Biochemist: The target is glutathione S-transferase from Endopterygota: MTIDLYYLSLSPPSRAVILLTKALGIHLNLKVIDVSKGEQYKSKFIKMNPQHTVPTIDDNGFILTESRAIMGYLVDKYAKNDSLYPKDPKQRGIVDERLYFDLTRLYYNIFNAYIFIAFGMSNTVDDDKVKEVARAFEILNRYLEISEFVAGENLTIADFSIVISVGFAEIFGFDITAYDNVVDWYNRCKEALEKYGYEEINAPAELLGEWFRANSQ

The starting nanobody, numbered sequentially along its chain, is: QVQLVETGGGLVQAGGSLRLSCAASGNTSGFFTMGWFRQAPGKQRELVAAISYGGGTDYADSVKGRFTISRDNTKGSVYLQMNSLKPEDTAVYYCAADRGGFSDLYEEYWGRGTQVTVSS

Predicted complex (target, then binder):
Amino acid sequence: MTIDLYYLSLSPPSRAVILLTKALGIHLNLKVIDVSKGEQYKSKFIKMNPQHTVPTIDDNGFILTESRAIMGYLVDKYAKNDSLYPKDPKQRGIVDERLYFDLTRLYYNIFNAYIFIAFGMSNTVDDDKVKEVARAFEILNRYLEISEFVAGENLTIADFSIVISVGFAEIFGFDITAYDNVVDWYNRCKEALEKYGYEEINAPAELLGEWFRANSQ
Amino acid sequence: QVQLVETGGGLVQAGGSLRLSCAASGNTSGFFTMGWFRQAPGKQRELVAAISYGGGTDYADSVKGRFTISRDNTKGSVYLQMNSLKPEDTAVYYCAADRGGFSDLYEEYWGRGTQVTVSS
């Protein structure tokens, strides 16, 4: 079964979906959307996705957006079992909670602190924004105090999403070494995900770090 | 509290020219892609032209060679020079801006539109 993925290789949410599809054995037909040329505004893409965002999947006519929803859908439909997205309401509730934490606190604050410098729209890091990144890492570190993975004792789609977000912060030079539980978990996740091409999928994102360093004062 | 306001619309004879301007107010930092869309009566809104912060442009096939988009990154303004106007260019023209620059953290802003009418 082949699924169309509209994506951008620099995009953390796009990379999280790609990583999960490798773990699930799903074949992707990759379709680049070049936002630097405004391709997200083409009428065909807007008809498919009124938000005109990536990642977007087309699963044989079923269109879905939002990486964290896409990942849940892919596990529920295509996984051999529910280990990556447990059907038990308490376990799933924690996974969902961690995915929303990633979206609203971790990923958002990293993006807000650094991305405009990488794109050359600013040259000065805002200390208040970096403090919000640090607060999100403090919370993540406390989640990992009581569990081996972000949502419990086993790997879930929350780890797929959050490991990419942590790597996103690291690309811009955010110092994660103050967060012992995060560091231990980060290494554990990278080891667990290496066979799915974690390094290859994330390699293009090093370019964002290069741009950030070039534009930062 | 970002606001986009279009100016420069009006009535023009076929073959004529108009220049649309879009002024942004409020926090204009982070406008990665700006553009012009149009909607003719009974038709869907369509992209006319887009321009990235770095100057990359895209145009609808129907306006290539006749319309030129430009932007002023310091003011957060975008412009559309419309030459060799045709009656089929008659529409409400909307300015749009996209904050974030990444394709998934999306804050989109639209102007109220300005009418362009091209008479034959």
């Amino acid at each position: 079964m082949t699924i169309d993925l509209y994506y951008l290789s620099l995009s953390p949410p796009s990379r999280a979906v790609i990583l999960l599809t490798k773990a699930l054995g799903i074949h992707l037909n990759l379709k680049v959307i070049d936002v630097s040329k405004g391709e997200q505004y083409k009428s065909k893409f807007i008809k498919m996705n009124p938000q005109h965002t990536v990642p977007t999947i087309d699963d044989n006519g079923f269109i879905l957006t939002e990486s964290r929803a896409i990942m849940g859908y892919l596990v529920d439909k295509y996984a051999k079992n529910d280990s990556l997205y447990p059907k038990d309401p308490k376990q799933r509730g924690i996974v969902d909670e961690r995915l929303y934490f990633d979206l609203t606190r971790l990923y958002y604050n990293i993006f807000n602190a650094y991305i405009f410098i990488a794109f050359g729209m600013s040259n000065t890091v805002d200390d208040d924004k970096v403090k919000e990144v640090a607060r999100a890492f403090e919370i993540l570190n406390r989640y990992l105090e009581i569990s081996e993975f972000v949502a419990g004792e086993n790997l879930t789609i929350a780890d797929f999403s959050i490991v990419i977000s942590v790597g996103f912060a690291e690309i811009f030079g955010f110092d994660i070494t103050a967060y012992d539980n995060v560091v231990d978990w980060y290494n554990r996740c990278k080891e667990a995900l290496e066979k799915y091409g974690y390094e290859e999928i994330n390699a293009p994102a090093e370019l964002l770090g290069e741009w950030f360093r070039a534009n930062s004062q | 509290q970002v606001q986009l306001v279009e100016t420069g619309g009006g009535l023009v004879q076929a073959g004529g020219s108009l220049r649309l301007s879009c002024a942004a107010s409020g926090n204009t930092s982070g406008f990665f892609t700006m553009g012009w869309f149009r909607q003719a009566p009974g038709k869907q809104r369509e992209l006319v032209a887009a321009i990235s912060y770095g100057g990359g442009t895209d145009y609808a096939d129907s306006v290539k060679g006749r319309f030129t988009i430009s932007r002023d990154n310091t003011k957060g303004s975008v412009y559309l020079q419309m030459n060799s106007l045709k009656p089929e260019d008659t529409a409400v023209y909307y300015c749009a801006a996209d904050r974030g620059g990444f394709s998934d953290l999306y804050e989109e802003y639209w102007g109220r539109g300005t009418q362009v009418t091209v008479s034959s």

Structural biologist: All the structures and effects here are computed predictions, with nothing measured in a lab.

Biochemist: What does the first trial, Gly100Phe + Phe102Ala, do?

Structural biologist: In CDR3, Gly100 grazes the target's Phe111 and Phe116, while Phe102 lies against target Leu10, Ser11, Pro12, Phe111, Ile115 and Phe119. The predicted effect is positive, making this the template for further changes. Phe100 meets target Tyr108, Phe111 and Phe116, and Ala102 forms a backbone hydrogen bond with target Val54. Relocating the ring probably covers an aromatic patch while letting the loop settle.

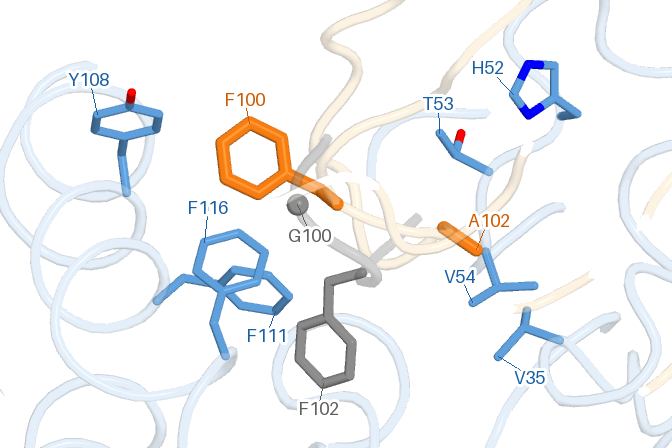
Gly100Phe + Phe102Ala, with the old binder overlaid on the new pose, shows old side chains in gray, new ones in orange and target residues, including Val54, Phe111 and Phe116, in blue. Dashes in these pictures mark polar contacts in a single prediction; the text follows the consensus of the predictions, so the two can differ.

Biochemist: What about Thr33Gln + Asp98Tyr?

Structural biologist: Thr33 in CDR1 hydrogen-bonds to target Gln40 and rests against Tyr41, while Asp98 skims target Tyr41 and His52. The predicted effect is strongly negative, so the template stays. No reliable binding arrangement emerges, though two larger side chains may crowd that tyrosine.

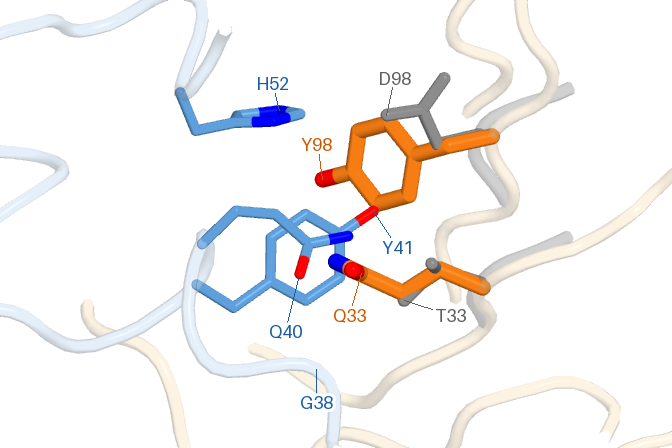
Thr33Gln + Asp98Tyr is overlaid on the earlier pose beside target Gln40, Tyr41 and His52.

Biochemist: And Thr57Gly + Phe100Leu?

Structural biologist: Thr57 in CDR2 only brushes target Lys37, whereas Phe100 covers the aromatic patch. This pair also has a strongly negative predicted effect and is dropped. The binder cannot be placed with confidence, so contacts offer no explanation.

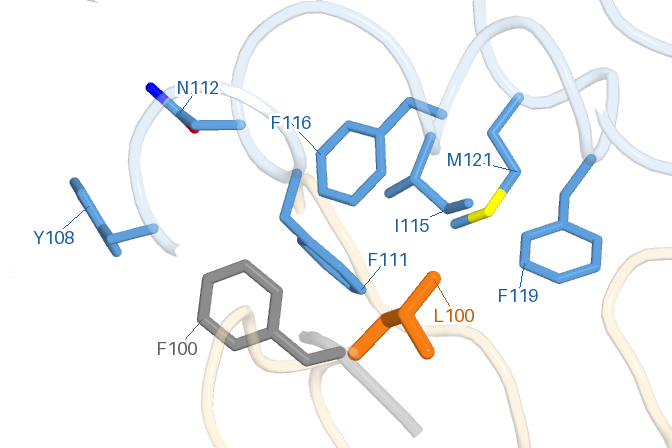
Phe100Leu is shown with target Tyr108, Phe111 and Phe116.

Biochemist: How does Asp58Asn + Asp104Glu fare?

Structural biologist: Asp58 makes a salt bridge with target Lys42. Asp104 makes one with target Arg68 and hydrogen-bonds to Ser67, near the like-charged Glu66. The predicted effect is strongly positive, and both changes enter the template. Asn58 hydrogen-bonds to the target backbone at Lys37 and Gly38, which suits an amide that can donate as well as accept. Glu104 keeps the Ser67 and Arg68 links and reaches target Pro55, so its extra length may fill the site better.

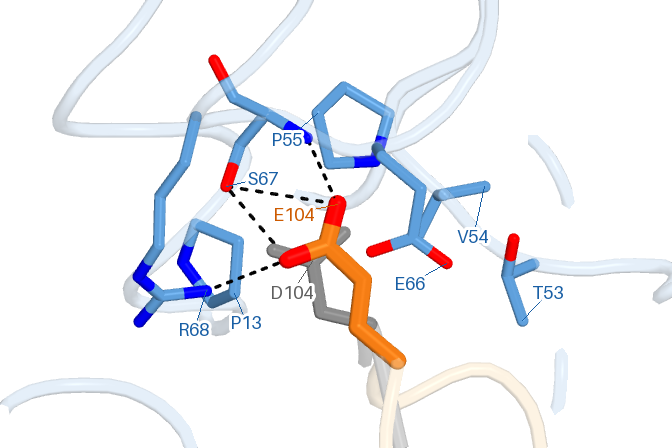
Asp104Glu appears among target Pro13, Pro55, Glu66, Ser67 and Arg68.

Biochemist: What happens with Gly30Arg + Leu105Tyr + Glu108Asp?

Structural biologist: Gly30 lightly contacts target Met121, Leu105 leans on target Tyr107, Tyr108 and Phe111, and the binder's Glu108 hydrogen-bonds to target His52. Together the changes have a positive predicted effect and are carried forward. Tyr105 retains the aromatic neighbours and adds hydrogen bonds to the target backbone at Leu103 and Tyr108. Asp108 keeps the His52 bond and also nestles against that residue, while Arg30 makes little contact. The tyrosine's bonds plausibly help, although its contribution is not isolated.

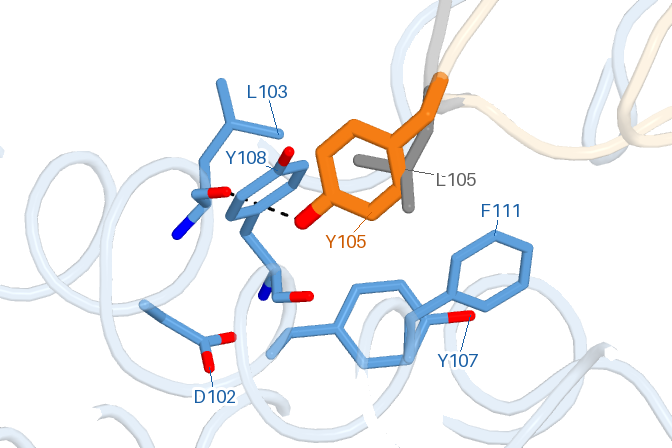
Leu105Tyr is drawn with target Leu103, Tyr107, Tyr108 and Phe111.

Biochemist: What comes of Asn58Gly + Tyr105Phe?

Structural biologist: Both existing residues hydrogen-bond to the target backbone, Asn58 at Lys37 and Gly38, and Tyr105 at Leu103 and Tyr108. The effect is predicted to be strongly negative, leaving the template as it is. Phe105 keeps the same neighbours, but the bonds disappear at both positions. That suggests nonpolar contact cannot replace these polar anchors.

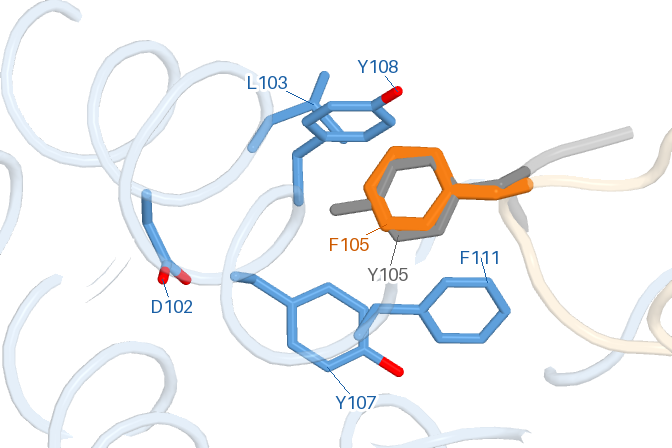
Tyr105Phe is shown beside target Leu103, Tyr107, Tyr108 and Phe111.

Biochemist: And the trial with Glu104Asp + Asp108Glu?

Structural biologist: Glu104 engages target Pro13, Pro55, Ser67 and Arg68, and Asp108 sits against target His52. Swapping the acids has a strongly negative predicted effect and is not kept. Asp104 retains the salt bridge but loses Pro55 and the Ser67 bonds, while Glu108 keeps its hydrogen bond with less packing. Charge is unchanged, so side-chain length seems to matter.

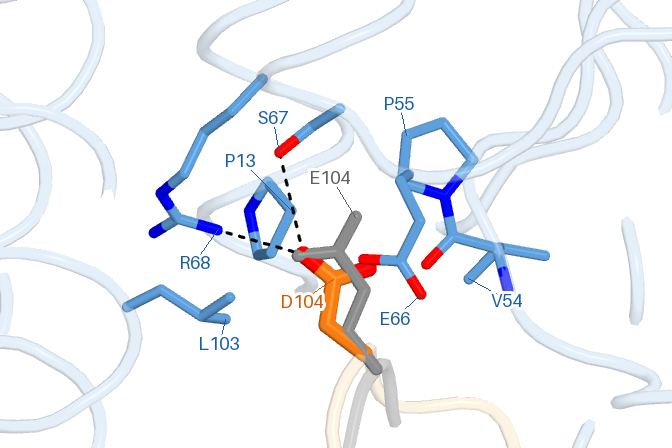
Glu104Asp appears with target Pro13, Pro55, Ser67 and Arg68.

Biochemist: What does Tyr53Phe + Tyr106Pro do?

Structural biologist: The binder's Tyr53 touches target Met121, and its Tyr106 lies against target Gln51 and His52. Here the predicted effect is positive, and the template takes both changes. Phe53 still meets Met121, so the hydroxyl looks dispensable. Pro106 contacts target Gln51 and Thr53 and may stiffen CDR3 in a suitable shape, though the contacts alone do not explain the gain.

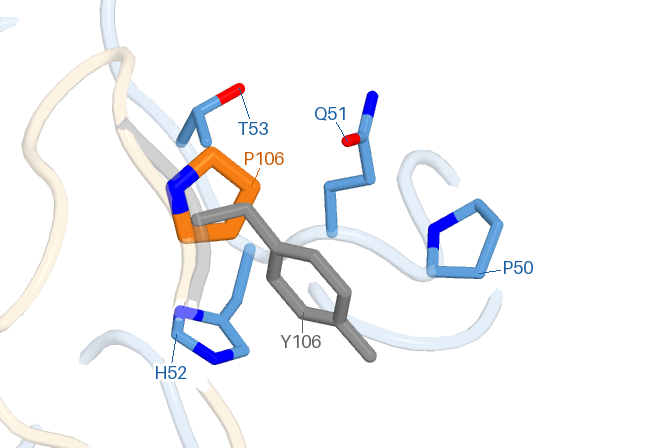
Tyr106Pro is drawn next to target Gln51, His52 and Thr53.

Biochemist: How about Thr33Ser + Arg99Lys + Asp108Ala?

Structural biologist: Thr33 engages target Gln40 and Tyr41, Arg99 rests on target Phe116, and Asp108 bonds to target His52. The prediction is a strongly negative effect, so none is retained. There is no trustworthy pose to inspect. Alanine cannot make the aspartate's hydrogen bond and serine lacks threonine's methyl group, but any of the three changes could be responsible.

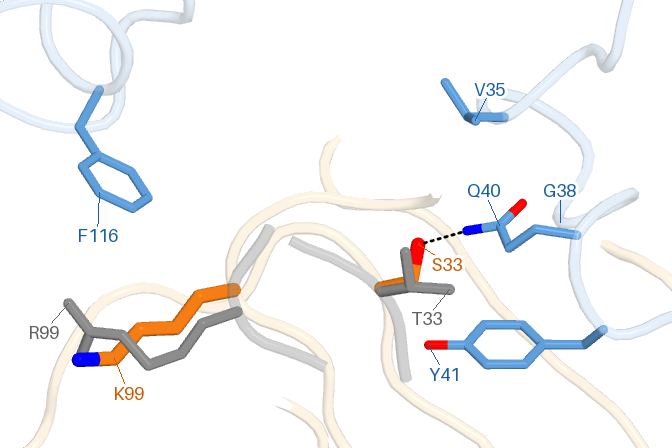
Thr33Ser + Arg99Lys is shown with target Gln40, Tyr41 and Phe116.

Biochemist: What follows from Glu104Asp + Tyr105Ile?

Structural biologist: Glu104 occupies the site by target Pro55, Ser67 and Arg68, while Tyr105 bonds to the target backbone at Leu103 and Tyr108. The template stands, because the predicted effect is strongly negative. Asp104 loses Pro55 and the bond to Ser67's backbone. Ile105 still touches the aromatic patch but makes neither of the tyrosine's bonds. Both replacements probably lack the necessary reach, and isoleucine has no hydroxyl to offer.

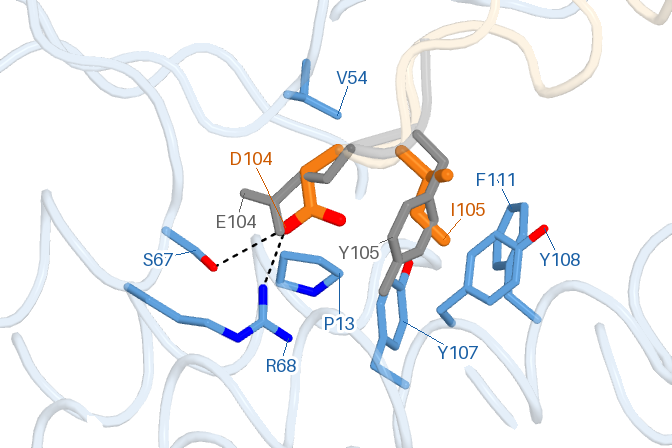
Glu104Asp + Tyr105Ile appears beside target Ser67, Arg68, Tyr107 and Tyr108.

Biochemist: And Thr33Met + Gly101Leu?

Structural biologist: Thr33 hydrogen-bonds to target Gln40, and the backbone of Gly101 to target His52. A strongly negative predicted effect rules this pair out. Met33 contacts target Gly38 and Tyr41, and Leu101 reaches target Ile115 and Phe119, but both bonds vanish, as does one from the binder's Leu47 to target Ser43. The added bulk may shift how the nanobody sits.

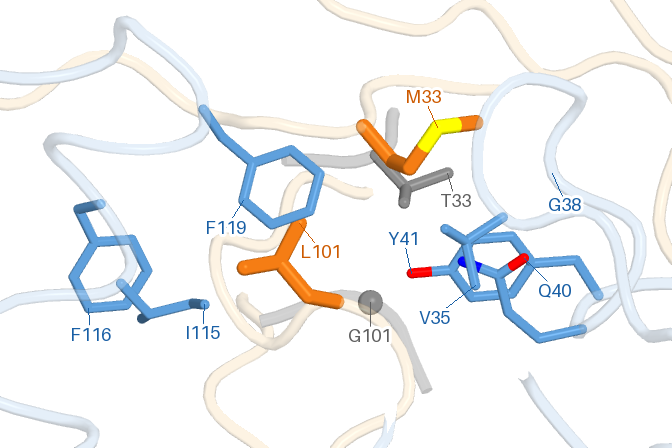
Thr33Met + Gly101Leu is drawn with target Gln40, Tyr41, Ile115 and Phe119.

Biochemist: Where does Phe100Tyr + Ala102Ile lead?

Structural biologist: Phe100 lies against target Phe111 and Phe116, and Ala102 fits beside target Gln40, Thr53 and Val54. The predicted effect is negative, and the template is unchanged. Tyr100 keeps both aromatic partners, and Ile102 adds target Leu8 and Val35. However, the binder's Asp98 and Gly101 lose hydrogen bonds, perhaps because the larger side chains displace the loop.

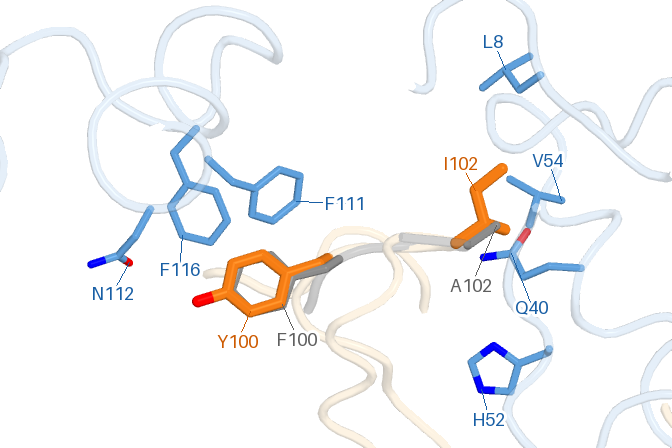
Phe100Tyr + Ala102Ile is shown among target Leu8, Val54, Phe111 and Phe116.

Biochemist: What about Thr33Val + Phe100His?

Structural biologist: Thr33 contacts target Gln40 and Tyr41, and Phe100 the same two target phenylalanines. This trial's predicted effect is negative too, so it is set aside. Val33 preserves the Tyr41 contact but has no hydroxyl for Gln40. His100 still meets both rings, although its more polar side chain probably suits them less well.

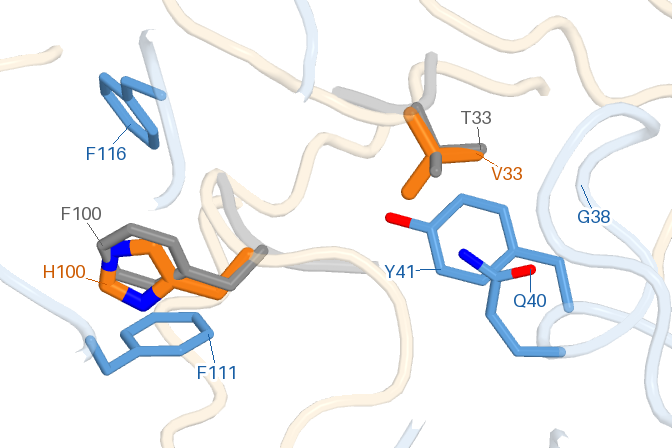
Thr33Val + Phe100His appears with target Gln40, Tyr41, Phe111 and Phe116.

Biochemist: How does Asp98Gly + Phe100Leu turn out?

Structural biologist: In this template, Asp98 hydrogen-bonds to target Gln40 and Tyr41 and touches His52, while Phe100 sits on target Phe111 and Phe116. The predicted effect comes out strongly negative, and neither change is adopted. Gly98 keeps only a glancing contact with Tyr41, and Leu100 trades Phe116 for target Phe119. Losing the polar network, the flat ring or both is the likely cost.

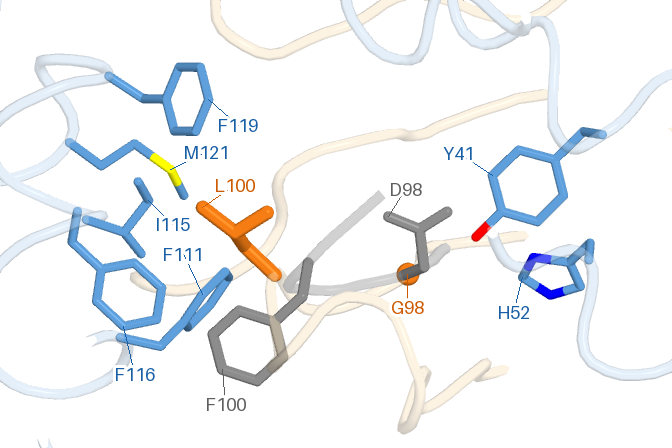
Asp98Gly + Phe100Leu is drawn beside target Tyr41, His52, Phe111, Phe116 and Phe119.

Biochemist: And Thr33Met + Ala102Phe?

Structural biologist: Thr33 bonds to target Gln40, and Ala102 pairs its backbone with that of target Val54. With a strongly negative predicted effect, these changes are discarded. Met33 touches only target Tyr41. Phe102 regains much of its starting site, including target Leu10, Pro12 and Phe119, but gives up the Val54 bond. The framework residues Phe37 and Leu47 also lose contacts, suggesting that the extra bulk disturbs the wider fit.

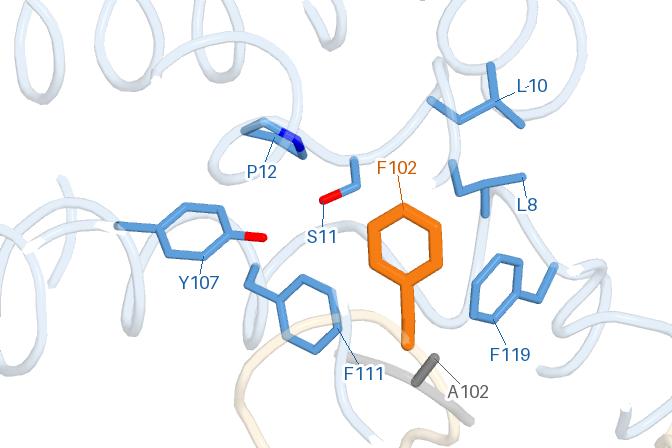
Ala102Phe is shown with target Leu10, Pro12, Phe111 and Phe119.

Biochemist: What does Gly101Ser + Ser103Gly do?

Structural biologist: Gly101 bonds through its backbone to target His52, and Ser103 touches target Phe111. The predicted effect is strongly negative, so the template holds. Gly103 gains a backbone bond to target Val54, but Ser101 loses the His52 bond, and the binder's Asp98 loses hydrogen bonds to target Gln40 and Tyr41. Moving the glycine probably changes where the loop can bend.

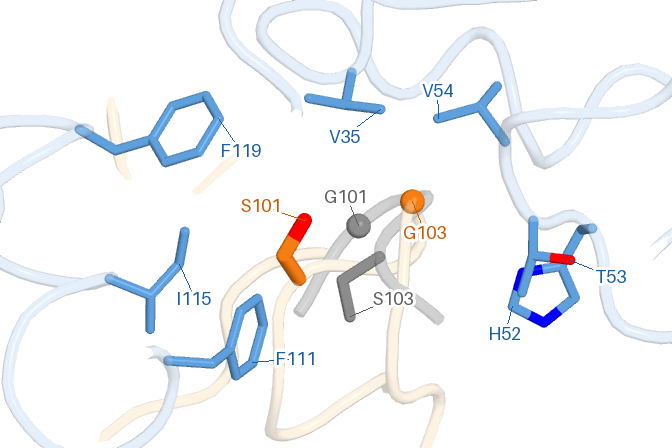
Gly101Ser + Ser103Gly appears near target His52, Val54 and Phe111.

Biochemist: Which design is best overall?

Structural biologist: It carries Gly30Arg + Tyr53Phe + Asp58Asn + Gly100Phe + Phe102Ala + Asp104Glu + Leu105Tyr + Tyr106Pro + Glu108Asp. Relative to the start, the predicted effect is strongly positive, and the interface is confidently modelled. Its sequence is: QVQLVETGGGLVQAGGSLRLSCAASGNTSRFFTMGWFRQAPGKQRELVAAISFGGGTNYADSVKGRFTISRDNTKGSVYLQMNSLKPEDTAVYYCAADRFGASEYPEDYWGRGTQVTVSS

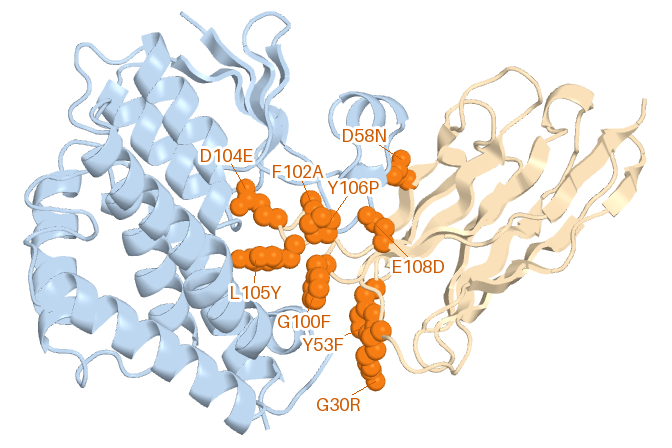
The whole final complex shows the target in pale blue and the binder in pale orange, with side chains that differ from the start as orange spheres.

Biochemist: So what does this target want from a binder?

Structural biologist: The changes always come in groups, so preferences at single positions are inferences. The predictions favor a CDR3 that combines aromatic contact with well-placed hydrogen bonds. That means Phe100 against target Phe111 and Phe116, Tyr105 offering both a ring and a hydroxyl, and Glu104 as a long acid reaching target Ser67 and Arg68. Short acids at binder positions 98 and 108 suit target Gln40, Tyr41 and His52, while Gly101, Ala102 and Pro106 appear to shape the loop. Outside CDR3, the favored anchors are Thr33, beside target Gln40 and Tyr41, and Asn58, along the target backbone at Lys37 and Gly38.

The predictions disfavor extra bulk at binder positions 33, 101 and 102, an aliphatic or more polar residue at 100, a shorter acid at 104, and new hydrophobic contacts that come at the expense of those hydrogen bonds.